The target was the secretion activator protein from Vibrio, or possibly one domain of it, shown here as the chain that was modelled: MNHYDDFFEIIFDRLMESEFNFNNSPQERKHWTGGAVGRGELKGSKYGISAMSYPDQDIINLTKEQAMEIYYYDFYSPFKDEFSIPQCVMFQFLDSVIEHGIHNSVVFLQNALKVKPDGILGSVTIGAMKDAIPHEFVLHFIAERLDFISNYSSGKIHSQKWQERTSRNVKYAVADLKNI
The binder was a nanobody, numbered sequentially along its chain, and its starting sequence was: QVQLQESGGGLVQPGGSLRLSCAASGLTLSFYYMGWFRQAPGKEREFVAMISRRGLTTDYADSVKGRFTISRDNGKNTVYLQMDSLKPEDTAVYYCAANIDIEFDWTNPDEYSSWGQGTQVTVSS

Computed backbone of the complex, before any changes:
């Protein structure tokens, strides 16, 4: 039974194009339920859902539908309803959250809005999002994210997968701007 | 802006119990990992306990494991630390802390973005 809005379903399908296959590489602290290599149980990640964040989740058997529920209730709905992140940037924001975490992604929003980049979605930031010109906001967000990657994750920026994801995301920005 | 406020500290005899509360304004705690830290005079702030956003993960310092219990009530926007079997070495100022990220070193105080002002716990014979 579909109880999500149509835009979330579009967003989720886009997010899953990144092929978040099951991965339990033991060198990654996020694959361990205790949040450090060798601590707790090695359960891995799948669909961008990590053992560190969801230690009671049966990661290897996680279905796409279960992942969709997690993304909706723990990410999309709160960011839409509590923090007023607008539709024009929502996909770009969530794609960033999965890769870089919430704090860094909020900083990208704030730099794109030219407000204090303190990582806090407070009234100043929410007000700035309401006043933002959508195409400027979205393009600046993507630029801030790319700047971060080039400065702190240089090996990633050279990967073919990352380049394809970036290109695809820019095309999705065009689609989301048409739907405002 | 974000404000965290601890309460429930006080003077207690060894073997006694206290329940600390951390209430928030300006943020919705259900989106945050919450930690308790403590600082004794002349010592660095040390990790006590952590609880994840929905309470599915908890972690404790070895010195308090089995005696302290962290919990949260997201409906009341509050986090708790139940402290049982208190010892003189538990005497400290106790702080609650919050971090919006979900993949971080929760035992490292430098990774938390918001802090309370602290509440004094004194365990004396």
């Amino acid at each position: 039974m579909n109880h999500y809005d149509d835009f979330f379903e579009i967003i989720f399908d886009r997010l899953m194009e990144s092929e978040f296959n099951f991965n339990n590489s033991p060198q990654e602290r996020k694959h361990w339920t205790g949040g450090a290599v060798g601590r707790g149980e090695l359960k891995g990640s799948k669909y961008g859902i990590s053992a560190m964040s969801y230690p009671d989740q049966d990661i290897i058997n996680l279905t796409k539908e279960q992942a969709m529920e997690i993304y909706y209730y723990d990410f999309y709905s709160p960011f839409k309803d509590e923090f007023s992140i607008p539709q024009c940037v929502m996909f770009q924001f969530l794609d960033s959250v999965i890769e870089h975490g919430i704090h860094n992604s909020v900083v990208f929003l704030q730099n794109a809005l030219k407000v204090k980049p303190d990582g806090i979605l407070g009234s100043v930031t929410i007000g700035a999002m309401k006043d933002a010109i959508p195409h400027e906001f979205v393009l600046h967000f993507i630029a801030e994210r790319l700047d971060f990657i080039s400065n702190y994750s240089s090996g990633k920026i050279h990967s073919q997968k990352w380049q394809e994801r970036t290109s695809r995301n820019v095309k999705y920005a065009v689609a989301d701007l048409k739907n405002i | 802006q974000v404000q965290l406020q601890e309460s429930g500290g006080g003077l207690v005899q060894p073997g006694g119990s206290l329940r600390l509360s951390c209430a928030a304004s300006g943020l919705t705690l259900s989106f945050y990992y919450m930690g308790w830290f403590r600082q004794a005079p002349g010592k660095e702030r040390e990790f006590v306990a952590m609880i994840s956003r929905r309470g599915l993960t908890t972690d404790y310092a070895d010195s308090v494991k089995g005696r302290f219990t962290i919990s949260r009530d997201n409906g009341k926007n509050t986090v708790y630390l139940q402290m049982d079997s208190l010892k003189p070495e538990d005497t400290a100022v106790y702080y609650c802390a919050a971090n919006i990220d979900i993949e971080f070193d929760w035992t490292n105080p430098d990774e938390y973005s918001s802090w309370g002002q602290g509440t004094q716990v004194t365990v004396s014979s």
Every structure and every effect on binding described here came from a prediction model; none was measured in a laboratory.

The first step was a single edit in CDR3, the third binding loop: Ile102 to Thr. It ranked about level with the starting design, so that design remained the current lead. The binder's Ile102 had rested against the target's Ser53, and Thr102 instead formed a hydrogen bond with that serine. Nearby, the binder's Ile100 gave up its contact with the target's His103. A plausible reading is that a smaller, polar side chain suited the serine but offered less nonpolar surface, leaving little net change.

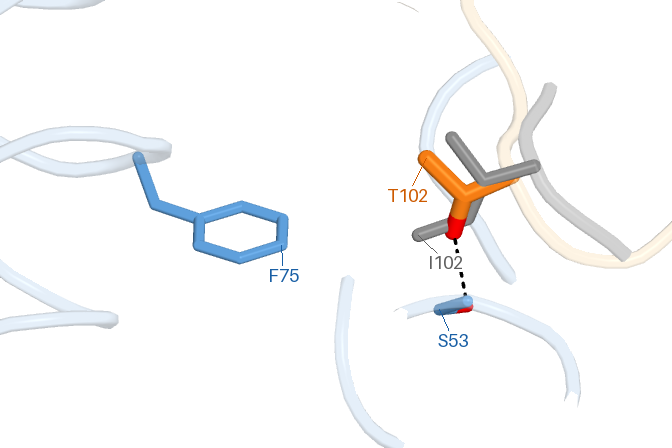
Ile102 to Thr, with the old side chain in gray, the new one in orange and the target's Ser53 and Phe75 in blue. These views use one predicted model apiece and draw its polar contacts as dashes; some don't hold up in repeat predictions, and the text doesn't count them.

The next step combined three edits: Arg54 to Asn in CDR2, and Asp105 to Ala and Thr107 to Ala in CDR3. Together they ranked far below the current lead and were dropped. Arg54 had formed a salt bridge with the target's Asp74, while Asp105 and Thr107 had only light contact with the target's Arg29 and Arg39 respectively. The model could not place the variant with confidence, so no new contacts could be read. Asn carries no charge to answer Asp74, which may have contributed, but the three edits were not separated.

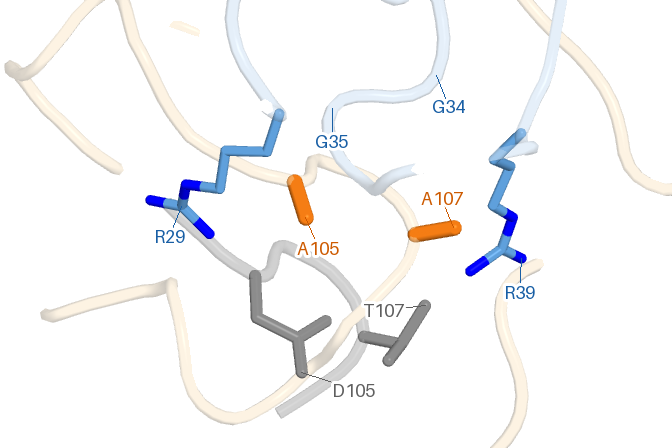
Asp105 to Ala and Thr107 to Ala, drawn with the target's Arg29, Gly34, Gly35 and Arg39.

Three edits came together again in the following step: Tyr33 to Ile in CDR1, Thr57 to Val in CDR2 and Asp105 to Ala in CDR3. The predicted effect was strongly negative, and none was kept. In the current lead, Tyr33 lightly touched the target's Met52 and Ser53, Thr57 sat against Pro55, and Asp105 brushed Arg29. No trustworthy placement emerged for the variant. All three edits removed polar groups, a possible common cause, though the loss could not be assigned to any one of them.

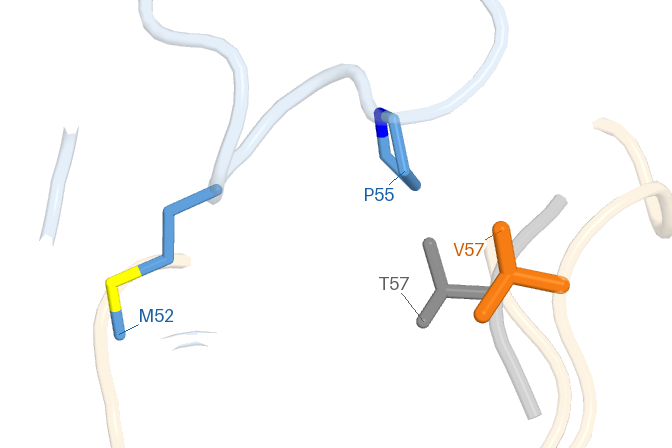
Thr57 to Val, drawn with the target's Met52 and Pro55.

Ile100 to Leu, in CDR3, was then tried alone. Predicted affinity fell, by a plain rather than a drastic margin, and Ile100 stayed. It had made nonpolar contact with the target's Ile102 and His103; with Leu100, the model lost confidence in the placement. The two side chains are alike in size and polarity, so the contacts do not really explain the loss. It may be that the site was sensitive to where the side chain branches.

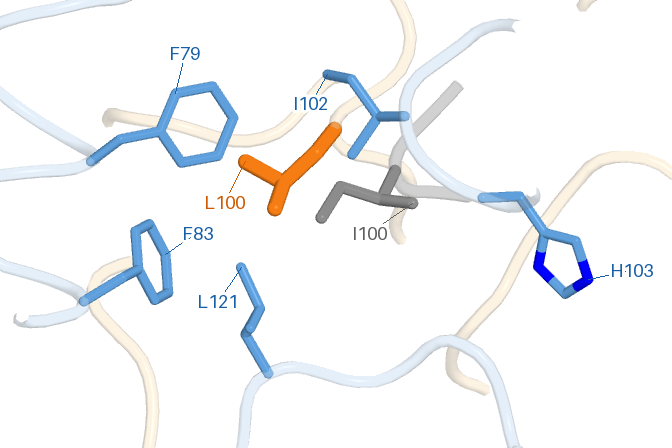
Ile100 to Leu, drawn with the target's Phe79, Phe83, Ile102, His103 and Leu121.

The step after that changed the neighbouring residue, Asp101 to Val, also alone. It ranked far lower and was not carried forward. The side chain of Asp101 had formed hydrogen bonds to the backbone of the target's Ile102 and His103, and had also rested against His103. Val is nonpolar and its side chain cannot form such bonds, which probably accounts for much of the loss, although the variant's own pose was too uncertain to confirm it.

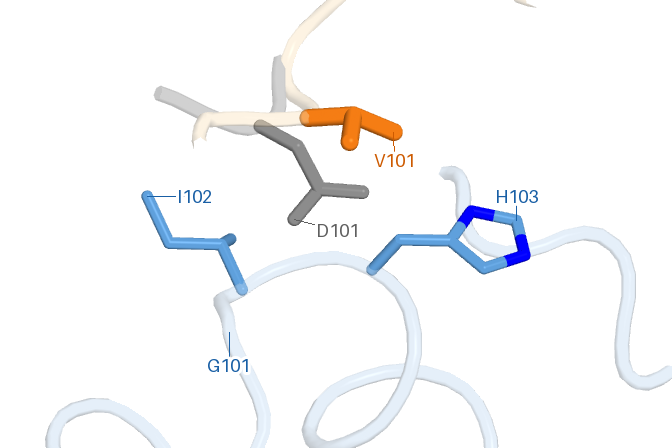
Asp101 to Val, with the variant laid onto the earlier design's pose and the target's Gly101, Ile102 and His103 drawn.

Next came Tyr33 to Asp in CDR1, Arg54 to Gln in CDR2 and Phe104 to Trp in CDR3, as one step. The result was a large predicted loss, and the current lead stood. Tyr33 had touched the target's Met52 and Ser53 lightly, Arg54 had held its salt bridge with Asp74, and Phe104 had grazed Arg29 and Met52. The variant had no reliable pose. Gln, like Asn before it, is uncharged and cannot replace the salt bridge, but here too other edits were present and may have done the damage.

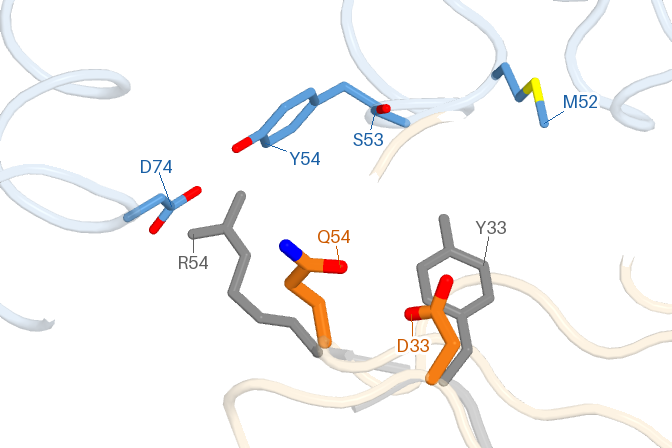
Arg54 to Gln and Tyr33 to Asp, drawn with the target's Met52, Ser53, Tyr54 and Asp74.

The following step joined Phe31 to Ile in CDR1, Leu56 to Glu in CDR2 and, once more, Ile102 to Thr in CDR3. This set ranked higher, and all three edits were carried into a new current lead. Phe31 had lain against the target's Pro78, Glu82 and Phe83; Ile31 met Phe79 and Phe83. Glu56 kept a slight contact with Asp56 but lost the one Leu56 had with Pro55. Thr102 bonded to Ser53 through both its side chain and its backbone.

Elsewhere, the binder's Ser30 gained a hydrogen bond to the target's Glu82, while Asp105 gained a salt bridge and Thr107 a hydrogen bond, both to Arg39. Asp59 lost its own salt bridge with Arg39. Since Ile102 to Thr alone had been neutral, the gain probably depended on the other edits or on the combination.

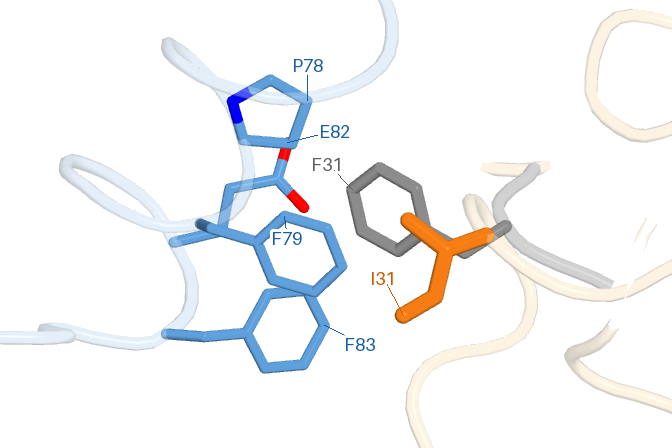
Phe31 to Ile, drawn with the target's Pro78, Phe79, Glu82 and Phe83.

From this lead, Thr102 was changed to Gln. The predicted effect was positive, and Gln102 was kept. Thr102's two hydrogen bonds to the target's Ser53 gave way to direct contact along the longer Gln side chain. Asp101 also came to rest against Gly101 of the target, and the backbone of Glu103 bonded to Arg29. The added length of Gln, which is still polar, may have covered this patch better than Thr did.

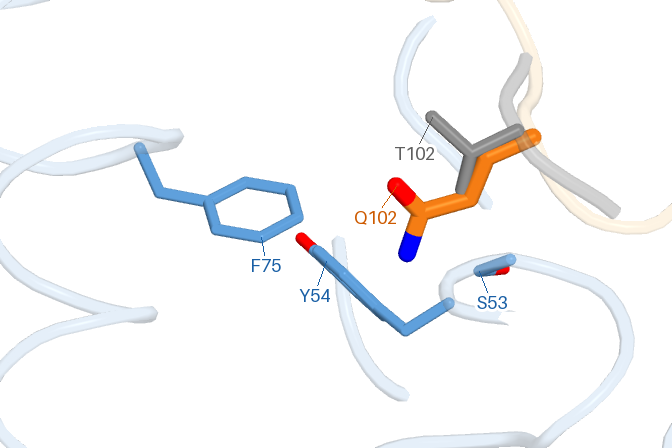
Thr102 to Gln, drawn with the target's Ser53, Tyr54 and Phe75.

The next edit, Phe104 to Tyr in CDR3, stood alone. It ranked far lower, and Phe104 was retained. Phe104 had made only faint contact with the target's Arg29, Gly35 and Met52, and the model found no dependable pose with Tyr104. Tyr keeps the aromatic ring and adds a hydroxyl, so the added polarity may have been unwelcome. Contacts this light do not explain so large a loss.

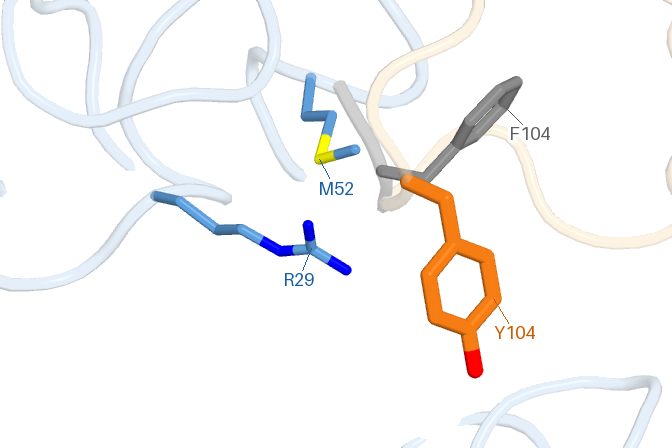
Phe104 to Tyr, drawn with the target's Arg29 and Met52.

Tyr33 to Val, Gln102 to Asp and Asp105 to Tyr formed the following step. Predicted affinity fell sharply, and the current lead was unchanged. In that lead the side chain of Tyr33 bonded to the backbone of the target's Ser53, Gln102 lay against the same serine, and Asp105 held its salt bridge with Arg39. The variant could not be placed with confidence. Tyr105 has no negative charge to offer Arg39, one likely cost among several that could not be told apart.

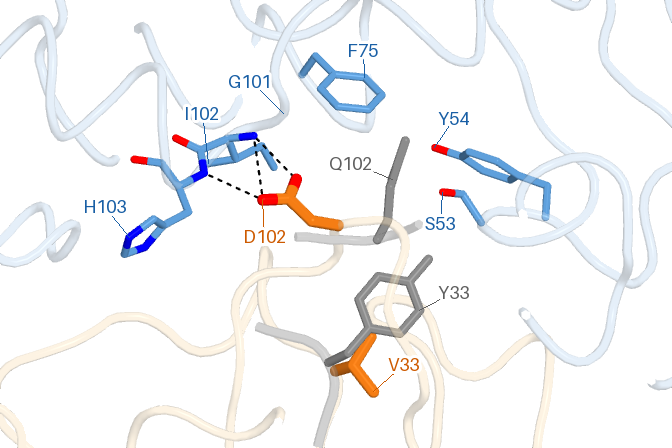
Gln102 to Asp and Tyr33 to Val, drawn with the target's Ser53, Tyr54, Phe75, Gly101, Ile102 and His103.

Another triple edit followed: Tyr32 to Phe in CDR1, Thr57 to Ile in CDR2 and Gln102 to Asn in CDR3. It too ranked far below the current lead and was set aside. Tyr32 had made slight contact with the target's Gly119 and Ile120, Thr57 had sat on Pro55, and Gln102 had covered Ser53. With no firm pose, the new contacts were unknown. Asn is shorter than Gln and may have reached less of the serine, but the step could not show which edit mattered most.

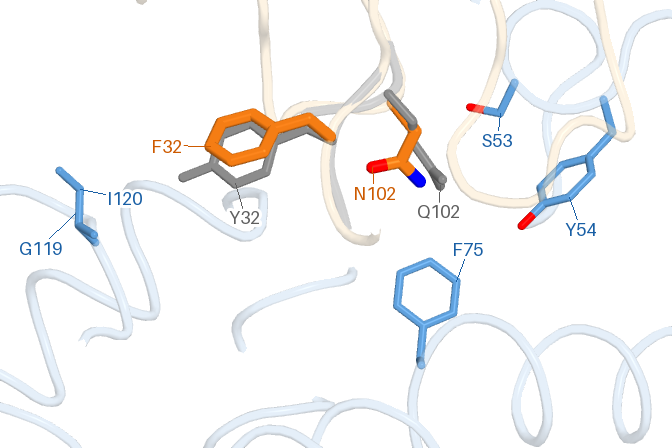
Gln102 to Asn and Tyr32 to Phe, with the variant laid onto the earlier design's pose and the target's Ser53, Tyr54, Phe75, Gly119 and Ile120 drawn.

Then Tyr33 was changed to Lys, alone. This edit ranked higher and gave a new current lead. The Tyr33 side chain had bonded to the backbone of Ser53 on the target; that of Lys33 bonded to the backbone of Met52 instead. The binder's Thr57 gained a hydrogen bond to Asp56, and Trp106 settled against Gly35. The contacts of Asp101 with Gly101 and of Glu103's backbone with Arg29 disappeared. Lys is long and polar, and probably suited this spot because it could still reach a backbone bonding partner.

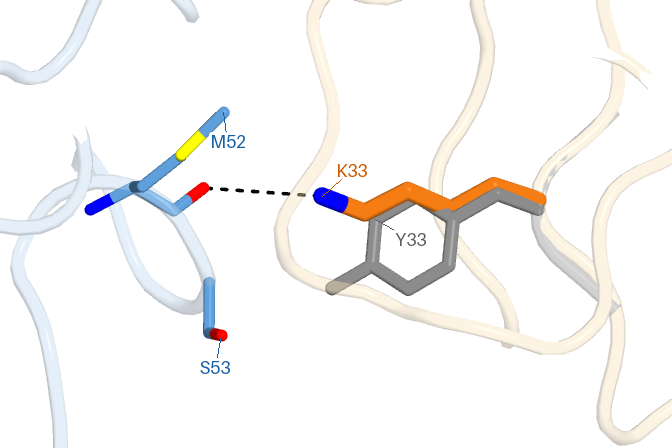
Tyr33 to Lys, drawn with the target's Met52 and Ser53.

Position 104 came up again with Phe104 to Leu, tested alone. It brought a plain predicted loss, and Phe104 stayed in the lead. Leu104 kept the same faint contacts with the target's Arg29, Gly35 and Met52, but Lys33 lost its bond to the backbone of Met52, and Trp106 its contact with Thr33. Leu is nonpolar like Phe but has no aromatic ring, so the ring itself may have helped to support the neighbouring contacts.

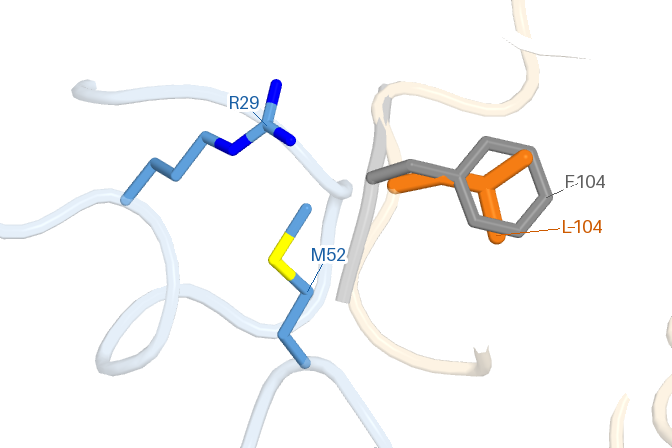
Phe104 to Leu, drawn with the target's Arg29 and Met52.

The step after it grouped Ser30 to Arg in CDR1, Thr57 to Ala in CDR2 and Phe104 to Tyr in CDR3. The predicted effect was heavily negative, and the lead held. Ser30 had bonded to the target's Glu82, and Thr57 had both rested on Pro55 and bonded to Asp56. No settled pose was available for comparison. Phe104 to Tyr had already brought a large loss by itself in the previous lead, so it may account for much of this one; the other two edits remained unjudged.

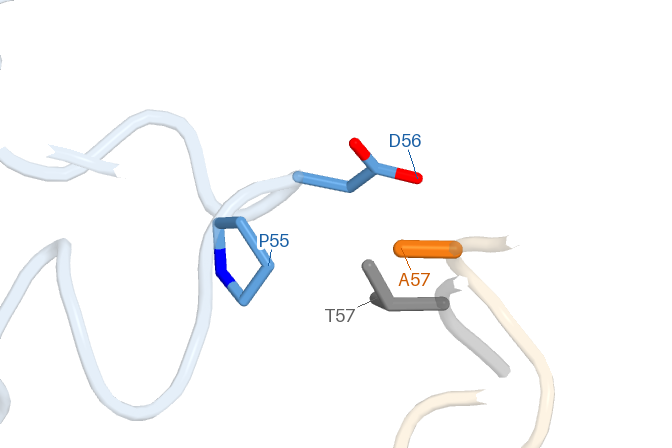
Thr57 to Ala, drawn with the target's Pro55 and Asp56.

Asp101 to Gln was the next single edit. It ranked far lower, and Asp101 was kept. Asp101's side-chain hydrogen bonds to the backbone of the target's Ile102 and His103 were replaced by slight contact with Gly101 and His103. New contacts appeared elsewhere, from Ile31 to Phe79, Thr57 to Asp56 and the backbone of Gln102 to Ser53, yet they did not make up the difference. Gln is polar but longer than Asp and uncharged, and it seems not to have fitted the same role.

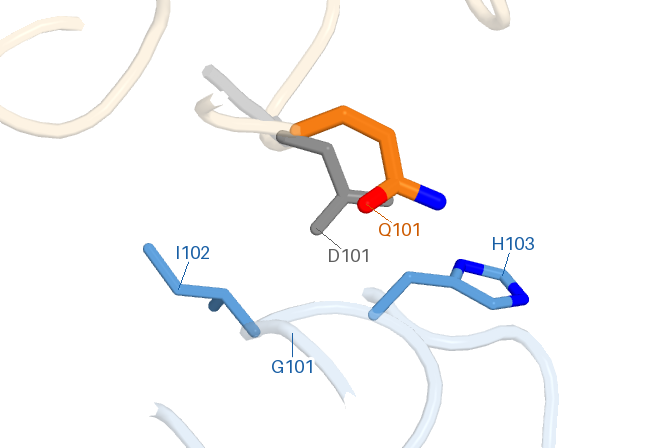
Asp101 to Gln, drawn with the target's Gly101, Ile102 and His103.

Thr28 to Trp in CDR1 was then combined with Ile100 to Phe and Phe104 to Glu in CDR3. The set produced a large predicted loss and was rejected. Thr28 had rested against the target's Phe83, Ile100 against Ile102 and His103, and Phe104 lightly against Arg29, Gly35 and Met52. The model gave no reliable placement. Two edits added bulk and the third put a charge in place of an aromatic ring; any of them could have been disruptive.

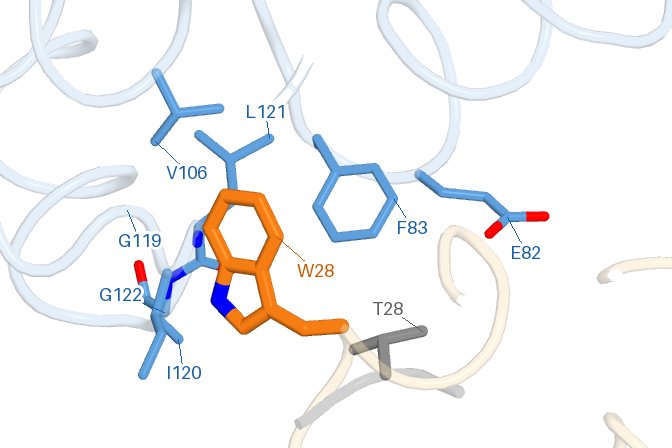
Thr28 to Trp, with the variant laid onto the earlier design's pose and the target's Glu82, Phe83, Val106, Gly119, Ile120, Leu121 and Gly122 drawn.

The last step was Tyr32 to Leu in CDR1, made alone. Predicted affinity dropped by a large margin, and Tyr32 remained. Its contacts with the target's Gly119 and Ile120 had been slight, and Leu32 held no lasting contact at all. The loss of the larger aromatic side chain is a reasonable explanation, though such modest contacts do not fully account for its size.

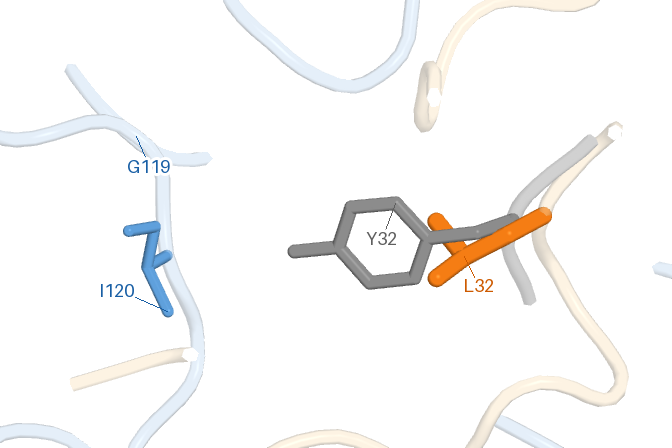
Tyr32 to Leu, drawn with the target's Gly119 and Ile120.

The best design overall was therefore the lead created by Tyr33 to Lys. It ranked far above the start and differed from it by Ile31, Lys33, Glu56 and Gln102: QVQLQESGGGLVQPGGSLRLSCAASGLTLSIYKMGWFRQAPGKEREFVAMISRRGETTDYADSVKGRFTISRDNGKNTVYLQMDSLKPEDTAVYYCAANIDQEFDWTNPDEYSSWGQGTQVTVSS

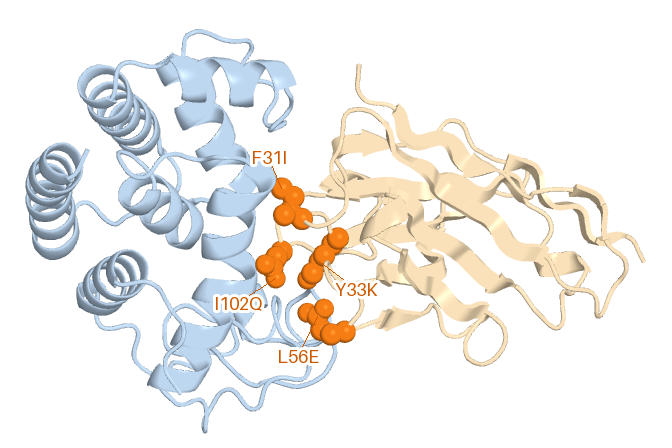
The whole final complex, with the target in pale blue, the binder in pale orange and the side chains that differ from the start as orange spheres.

For this target, the predictions favored keeping Asp101 above all: both replacements tried alone, Val and Gln, lost its side-chain bonds to the backbone of the target's Ile102 and His103 and ranked far lower. Beside it, Ile100 was preferred to Leu. Phe104 and Tyr32 also looked important despite their light contacts. At 104 the predictions favored a nonpolar aromatic ring, with Tyr far worse and Leu worse when tested alone; at 32, Leu was far worse, while Phe was never isolated.

Two positions rewarded longer polar side chains: Gln at 102, over the target's Ser53, and Lys at 33, near the backbone of Met52. Shorter Asp and Asn at 102 appeared only in losing combinations, as did Ile, Val and Asp at 33, so the case against them is weaker. Ile31, against the target's Phe79 and Phe83, arrived in a winning group with Glu56, and neither can be credited alone.

Charge pairing was a sensible guide, though less directly tested. In the final model, Arg54 faced the target's Asp74, Asp105 faced Arg39 and Glu111 faced Arg29. Edits that removed the charge at 54 or 105 always came in losing groups, so keeping those charges is the cautious choice. The predictions advised most clearly against replacing Asp101, adding a hydroxyl at Phe104 or trading Tyr32 for Leu.